User: How can a nanobody cover a mostly helical site where oily side chains sit among polar and charged ones, when burying the first kind risks stripping water from the second? The target is a PH domain-containing protein from the Terrabacteria group, possibly just one domain of it.

Target sequence: MKNVTKDERENWIINIENTASTISSQLGSAVVDGVFQRYGAHSVENLNPSDLPDVFSELYAIEADLR

Starting nanobody: QVQLQESGGGLVQAGGSLRLSCAASGSISSFINMGWYRQAPGKEREFVAGIDVFGNTDYADSVKGRFTISRDNAKNTVYLQMNSLKPEDTAVYYCAVAKIYHGPDEYGNLSLMDYWGQGTQVTVSS

A model of the two together, with the target as the first chain:
Amino acid sequence: MKNVTKDERENWIINIENTASTISSQLGSAVVDGVFQRYGAHSVENLNPSDLPDVFSELYAIEADLR
Amino acid sequence: QVQLQESGGGLVQAGGSLRLSCAASGSISSFINMGWYRQAPGKEREFVAGIDVFGNTDYADSVKGRFTISRDNAKNTVYLQMNSLKPEDTAVYYCAVAKIYHGPDEYGNLSLMDYWGQGTQVTVSS
């Protein structure tokens, strides 16, 4: 189980939100919503802190394919 | 609130090796990009090597094949292994970290790095 401090959580959320915004603008929000839903969440605020690195990793890979 | 301190610099003859370390005062596990930069007297600070949170690395053409960057999140430390050193590698070496991802092409934009170390001198004699 990953330990995530409050500051680390904030940093992951910022990066997730930035990446999600880019994906949503190009592919629509359904793609991002689908990623969150696989982790049991409707928004980034609902994500379990221990899942944040994995969520970012998925979004990062999607965004990288857009470049 | 993260402080970075480089160590491992010194005087070495051409062809030699040095290993630089960058110790962080706090956790580096959530920093997206970490890198080594260098500045020779009278020159601009330039990118040397970078590593992201997933372990992907990038290098300046001038050091590729000779330098290796790595990170150890458990020790909150970033390393630069420098082999086959040349006099033109003489510089103050700085480590830097970024909290926000800006893409692999942005290592050359130093303003995107959030925290900088104080530097360690590397001198390569011929």

Expert: It needs to match shape and polarity together, and the starting nanobody has no reliably predicted placement on the target. Every structure and outcome here is computed, with no experiment to confirm it. Nanobody numbering is sequential, and each design is compared with the running best, initially the starting sequence.

User: With S27G, I100A and Y101L, would the binder hold the target more firmly?

Expert: No, less firmly, the prediction says. These mutations trim side chains in the CDR1 and CDR3 loops. Neither version docks convincingly, so contacts cannot explain the drop, and the starting sequence stays.

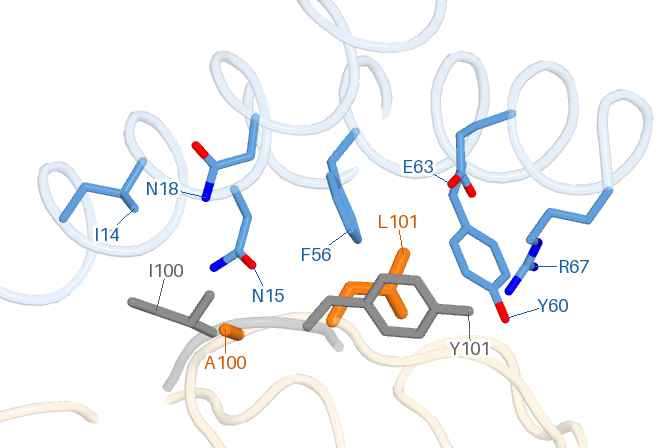
Y101L and I100A near target Ile14, Asn15, Phe56 and Tyr60, with old side chains gray, new ones orange and target residues blue. The close-ups each come from a single predicted structure, whose polar contacts are dashed; the discussion ignores those that don't recur across predictions.

User: Is binding better after F31W, F54M and Y101I, or not?

Expert: It is predicted to be worse. These exchange large, mostly oily side chains in all three loops. The placement remains uncertain, leaving no contacts to interpret, and none is kept.

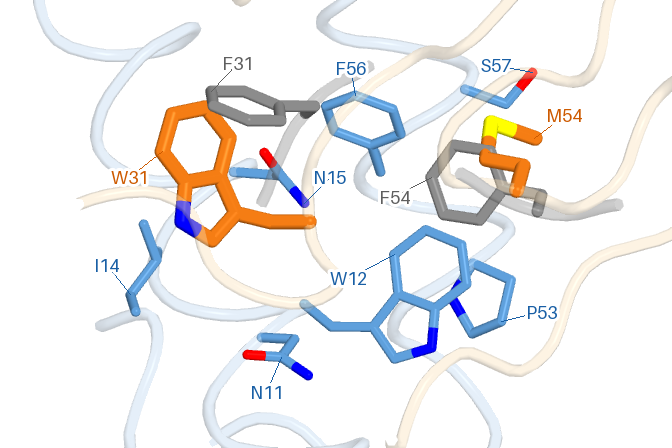
F54M and F31W near target Trp12, Asn15 and Phe56, with the old binder laid onto the new pose.

User: S30L with G103W: keep or toss, binding-wise?

Expert: Keep; predicted binding improves greatly, and this becomes the running best. A well-defined complex now appears. Leu30 in CDR1 rests against the target's Glu8 and Trp12. Trp103 in CDR3 lies across target Tyr60, Glu63, Ala64 and Arg67, and hydrogen-bonds to Glu63. Tryptophan offers a broad ring and an NH donor where glycine has no side chain, which plausibly suits this mixed patch, though the two mutations share the credit.

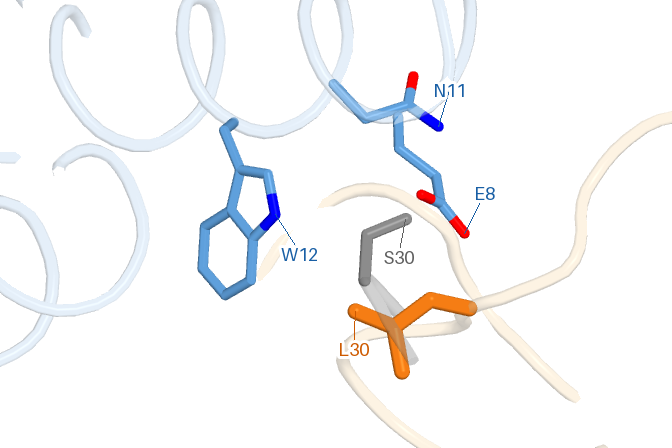
S30L beside target Glu8, Asn11 and Trp12.

User: How does F54A compare with the running best?

Expert: It probably underperforms by a wide margin, so Phe54 stays. That CDR2 ring covers the target's Phe56, Ser57 and Tyr60, and with alanine the binder has no dependable placement. As the only mutation, it suggests that a methyl group is too small to cover this aromatic patch.

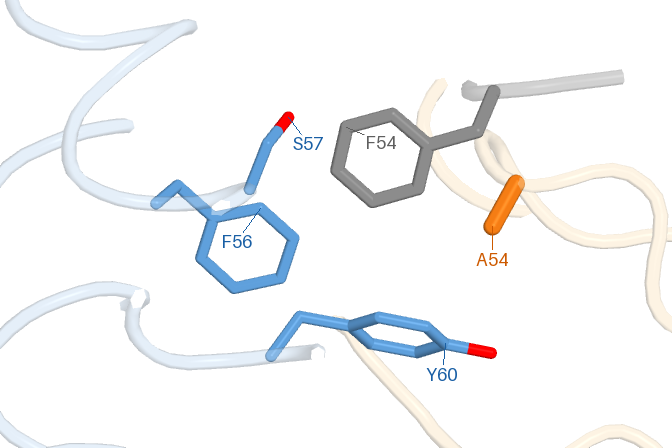
F54A beside target Phe56, Ser57 and Tyr60.

User: Would Y101V and W103R give a firmer hold?

Expert: No, the modelled hold is far weaker, and both are dropped. Like Tyr101 before it, Val101 touches target Phe56 and Tyr60 and makes a backbone hydrogen bond to Asn15. Arg103 forms a salt bridge with target Glu63, but loses Ala64 and brings positive charge close to Arg67. Repulsion and the loss of two aromatic rings could each contribute.

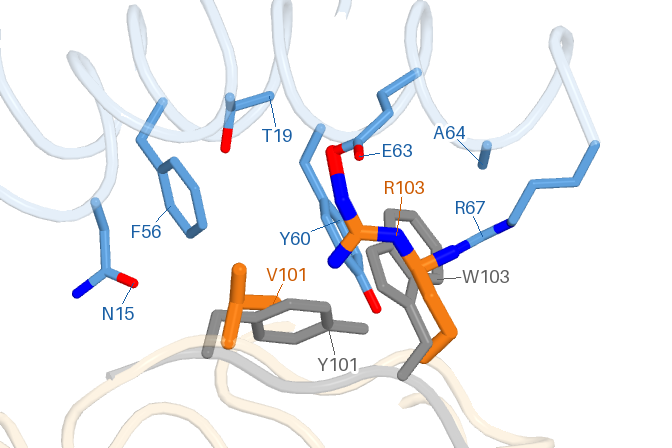
W103R and Y101V near target Phe56, Tyr60, Glu63 and Arg67.

User: Does binding improve after S29N, V53F and D105S?

Expert: No, it is expected to worsen, so the running best stands. Ser29 hydrogen-bonds to target Glu8, which Asn29 does through its backbone, and Phe53 meets target Trp12 as Val53 does. Ser105 gives up Asp105's salt bridge with target Arg67, while the binder's Trp103 loses Glu63. Those polar losses may matter, but no mutation is isolated.

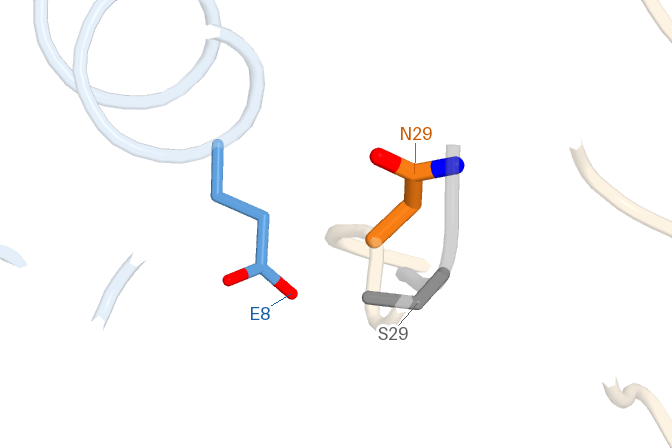
S29N beside target Glu8.

User: Keep or toss Y101K?

Expert: Toss; predicted binding worsens. Lys101 retains the backbone bond to target Asn15 and the contact with Tyr60, and adds a salt bridge to Glu63. However, it leaves target Phe56, and the binder's Ile32 slips off target Trp12. An exposed charge pair seems poor compensation for a ring lying among aromatic neighbors.

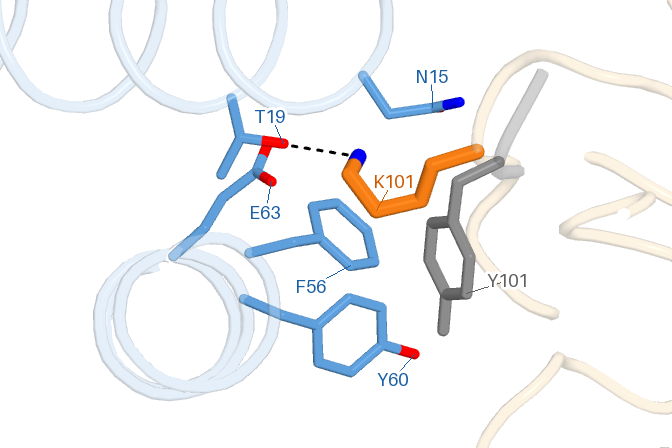
Y101K near target Asn15, Phe56, Tyr60 and Glu63.

User: Evaluate L30I, I100L and Y101E against the running best.

Expert: This design probably falls far short and is set aside. Ile30 keeps Leu30's contacts, but Leu100 only grazes target Ile14, which Ile100 sits against. Glu101 still reaches target Phe56 and Tyr60 and gains a hydrogen bond to Thr19, yet places negative charge near Glu63. The binder also shifts, so repulsion and looser packing are both candidate causes.

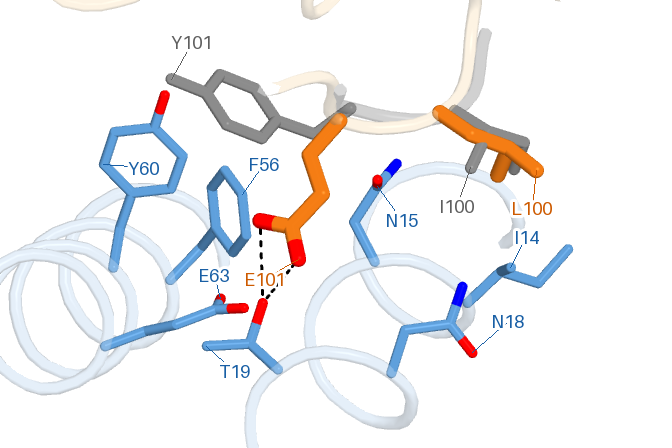
Y101E and I100L near target Ile14, Thr19, Phe56 and Glu63.

User: Would the binder grip more tightly with D52T and D105L?

Expert: No, much less tightly in the prediction, and neither is kept. In CDR2, Thr52 hydrogen-bonds to target Tyr60, which Asp52 only brushes. Leu105 cannot replace Asp105's salt bridge to target Arg67. The binder's Tyr101 picks up Glu63 and Arg67, but Trp103 loses Tyr60, Ala64 and its bond to Glu63. Unseating that ring may outweigh the gains.

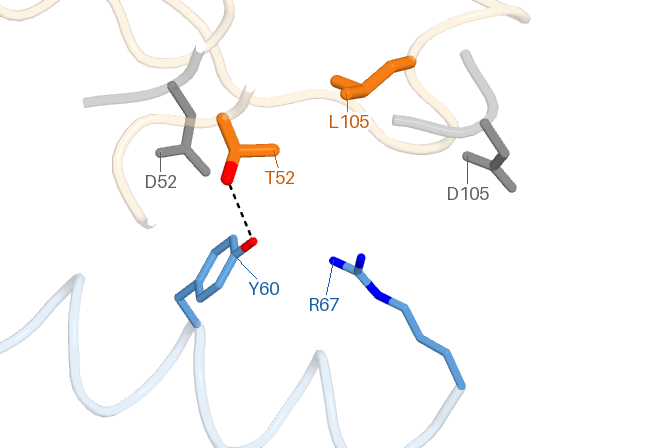
D52T and D105L near target Tyr60 and Arg67.

User: Is binding better after F54S, K99T and I100H, or not?

Expert: It is predicted to be much worse, so all three are discarded. No trustworthy complex remains. In the running best, Phe54 covers the aromatic patch, Lys99 touches target Asn11 and bonds through its backbone to Asn15, and Ile100 meets Ile14. Given the alanine result, shrinking position 54 might suffice to explain this, but the others could add to it.

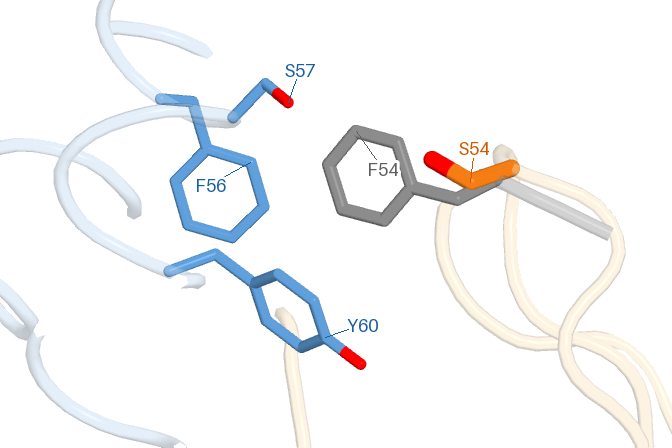
F54S near target Phe56, Ser57 and Tyr60, with the variant laid onto the earlier design's pose.

User: I32Y, F54N and D105S: keep or toss?

Expert: Toss; computed binding falls sharply, and the placement becomes uncertain. Ile32 in CDR1 normally nestles against target Trp12, Asn15 and Phe56, where tyrosine might be too bulky. The design also trades Phe54's oily ring for a polar amide and removes the acid that pairs with target Arg67, so the blame cannot be divided.

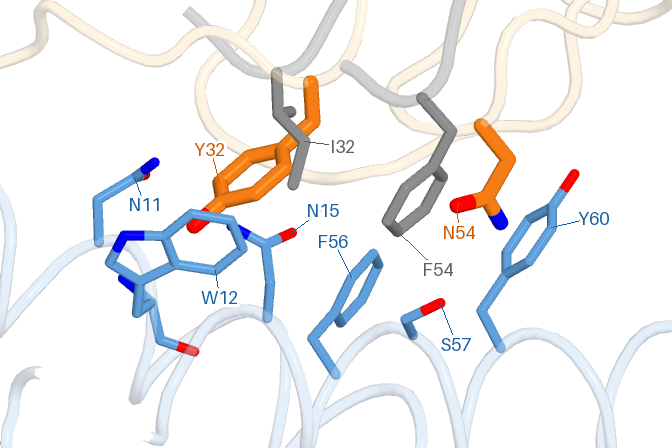
I32Y and F54N near target Trp12, Asn15, Phe56 and Tyr60.

User: How does I100T measure up to the running best?

Expert: It probably underperforms, and Ile100 stays. Isoleucine makes an oily contact with target Ile14, whereas the shorter, more polar threonine only skims Ile14, Asn15 and Asn18. The binder's Lys99 gains a backbone bond to target Asn11, apparently too little to make up for the looser fit.

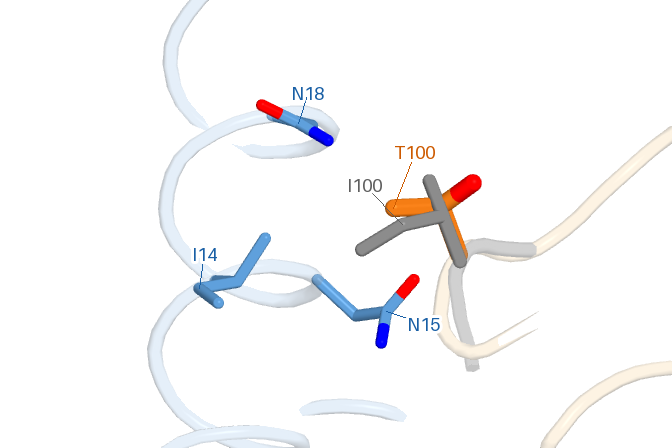
I100T beside target Ile14, Asn15 and Asn18.

User: Would S29R and D52E make the hold firmer?

Expert: No, it is modelled as far weaker, and both are dropped. Where Ser29 hydrogen-bonds to target Glu8, Arg29 makes a salt bridge and a backbone bond, and also reaches the backbone of target Asn3. Glu52, like Asp52, hardly meets target Tyr60. The binder shifts and its Trp103 loses the bond to Glu63, so gains at one edge may come at the other's expense.

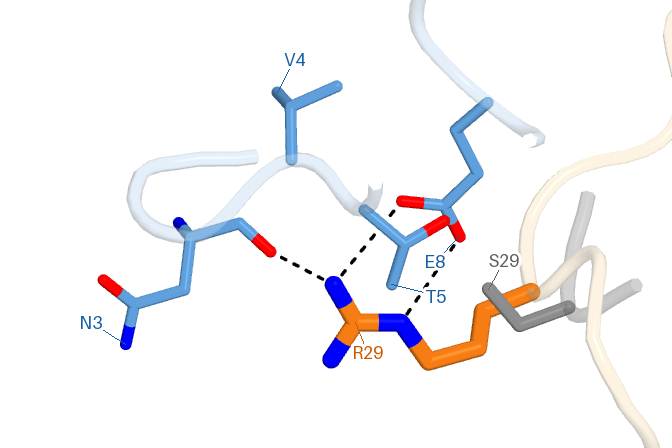
S29R near target Asn3, Val4, Thr5 and Glu8.

User: Is binding better after Y101F, or not?

Expert: Better, yes, according to the prediction, and Phe101 joins the running best. It preserves the contacts with target Phe56 and Tyr60 and the backbone bond to Asn15, while the binder's Ser29 gains a backbone bond to Glu8. Only a hydroxyl is removed. Perhaps that group is costly to bury here, though the nearly unchanged contacts leave the reason open.

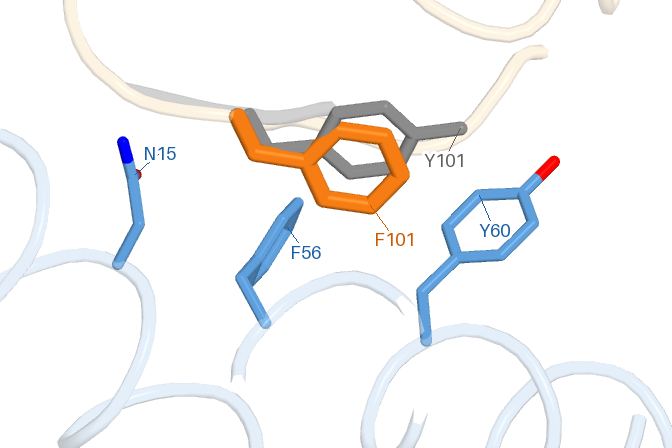
Y101F beside target Asn15, Phe56 and Tyr60.

User: Binding-wise, should D52R with N56T be kept?

Expert: No; predicted binding worsens greatly. The binder's Asp52 and Asn56, both in CDR2, only brush target Tyr60, yet the mutant has no reliable placement. Such light contacts do not explain the loss. A long, positive arginine might disturb the loop carrying Phe54, but the threonine could also be responsible.

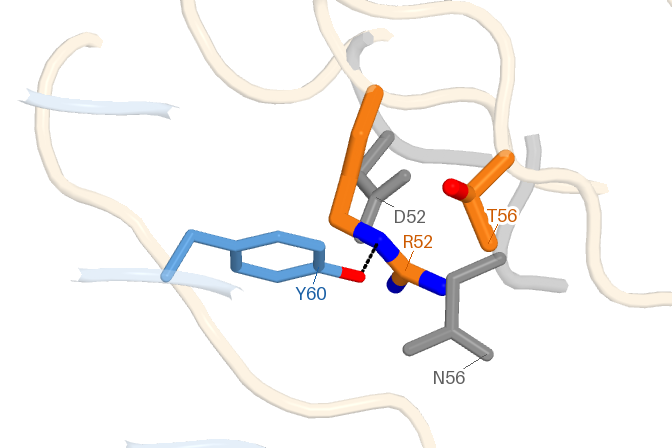
D52R and N56T near target Tyr60.

User: Evaluate W103F with L112S against the running best.

Expert: It probably does far worse, so neither carries forward. Phe103 touches the same target residues as Trp103, but has no NH to donate to Glu63. The binder's Ile100 also loses target Ile14. Position 112 has no lasting target contact in either form, though it could support CDR3. The result fits a preference for tryptophan without isolating it.

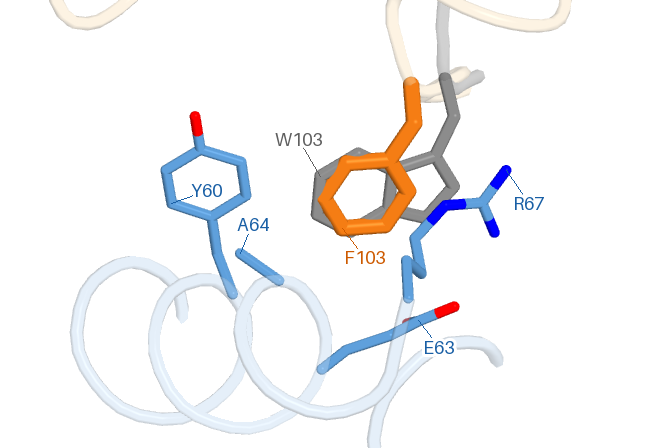
W103F beside target Tyr60, Glu63, Ala64 and Arg67.

User: With F54M, I100T and D105S, would the binder hold on more firmly?

Expert: No, about as firmly as before in the prediction, and the running best is unchanged. Met54 covers target Phe56, Ser57 and Tyr60 as Phe54 does, suggesting that a large oily chain can stand in for the ring. Thr100 loses target Ile14. Ser105 hydrogen-bonds to target Arg67 while the binder's Glu106 takes over the salt bridge, which may cushion the removal of Asp105.

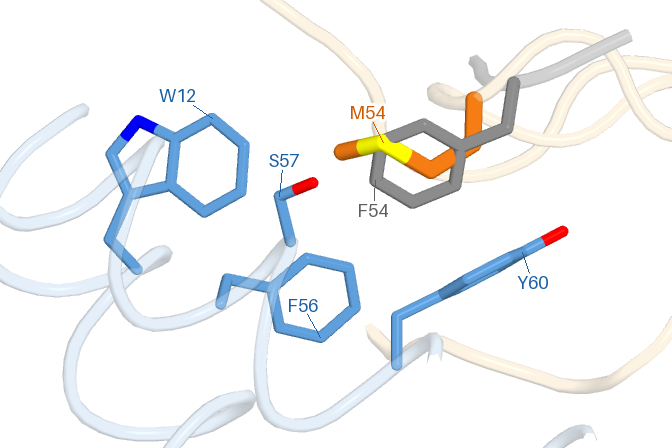
F54M near target Trp12, Phe56, Ser57 and Tyr60.

User: Does K99Y improve binding?

Expert: No, it is expected to be much worse, and Lys99 stays. Tyr99 keeps both the contact with target Asn11 and the backbone bond to Asn15, so the local contacts do not explain the drop. The binder's Ser29 loses its hydrogen bonds to target Glu8, and removing a positive charge may also hurt against this acidic target.

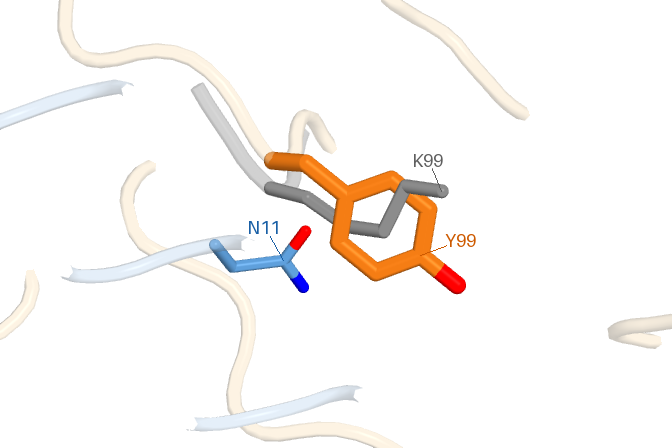
K99Y beside target Asn11.

User: I28T, L30S and I32L: keep or toss?

Expert: Keep; predicted binding improves, making this the running best. Thr28 hydrogen-bonds to target Glu8, which Ile28 only grazes, and the binder's Ser29 now leans on Glu8 without bonding to it. Ser30 gives up Leu30's contact with target Trp12, while Leu32 retains Trp12 and Phe56 but leaves Asn15. A hydroxyl plausibly suits the acidic edge, although the three mutations act together. Evidently Leu30 is dispensable in this setting.

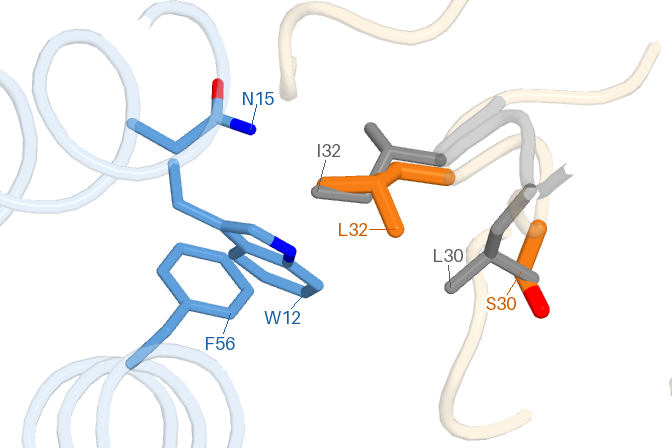
I32L and L30S near target Trp12, Asn15 and Phe56.

User: Which design is best overall?

Expert: The one just described, which differs from the start by I28T, I32L, Y101F and G103W. It has a confidently modelled interface and far better predicted binding than the starting nanobody.

Final sequence: QVQLQESGGGLVQAGGSLRLSCAASGSTSSFLNMGWYRQAPGKEREFVAGIDVFGNTDYADSVKGRFTISRDNAKNTVYLQMNSLKPEDTAVYYCAVAKIFHWPDEYGNLSLMDYWGQGTQVTVSS

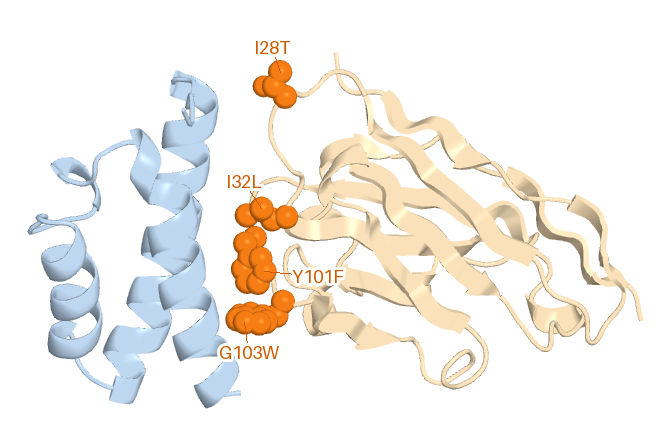
The whole final complex, with the target pale blue, the binder pale orange and side chains that differ from the start as orange spheres.

User: What does this target want from a binder?

Expert: The predictions favor oily side chains over the target's Trp12, Phe56 and Tyr60. On the binder, that means leucine or isoleucine at 32, phenylalanine at 101, and a large nonpolar residue at 54, where methionine appears tolerable in one combination. Ile100 covers target Ile14, and Trp103 spans Tyr60, Glu63, Ala64 and Arg67 while donating a hydrogen bond to Glu63.

Around that core, the favored design places Thr28 at target Glu8, Asp52 at Tyr60 and Asp105 at Arg67, while the backbones of Lys99 and Phe101 bond to Asn15. The predictions argue against small or polar residues at binder position 54, charges at 101, tyrosine at 99 and replacing Trp103. They also discourage chasing extra salt bridges, since the designs that add one from position 29, 101 or 103 all lose other contacts and are predicted to bind less well.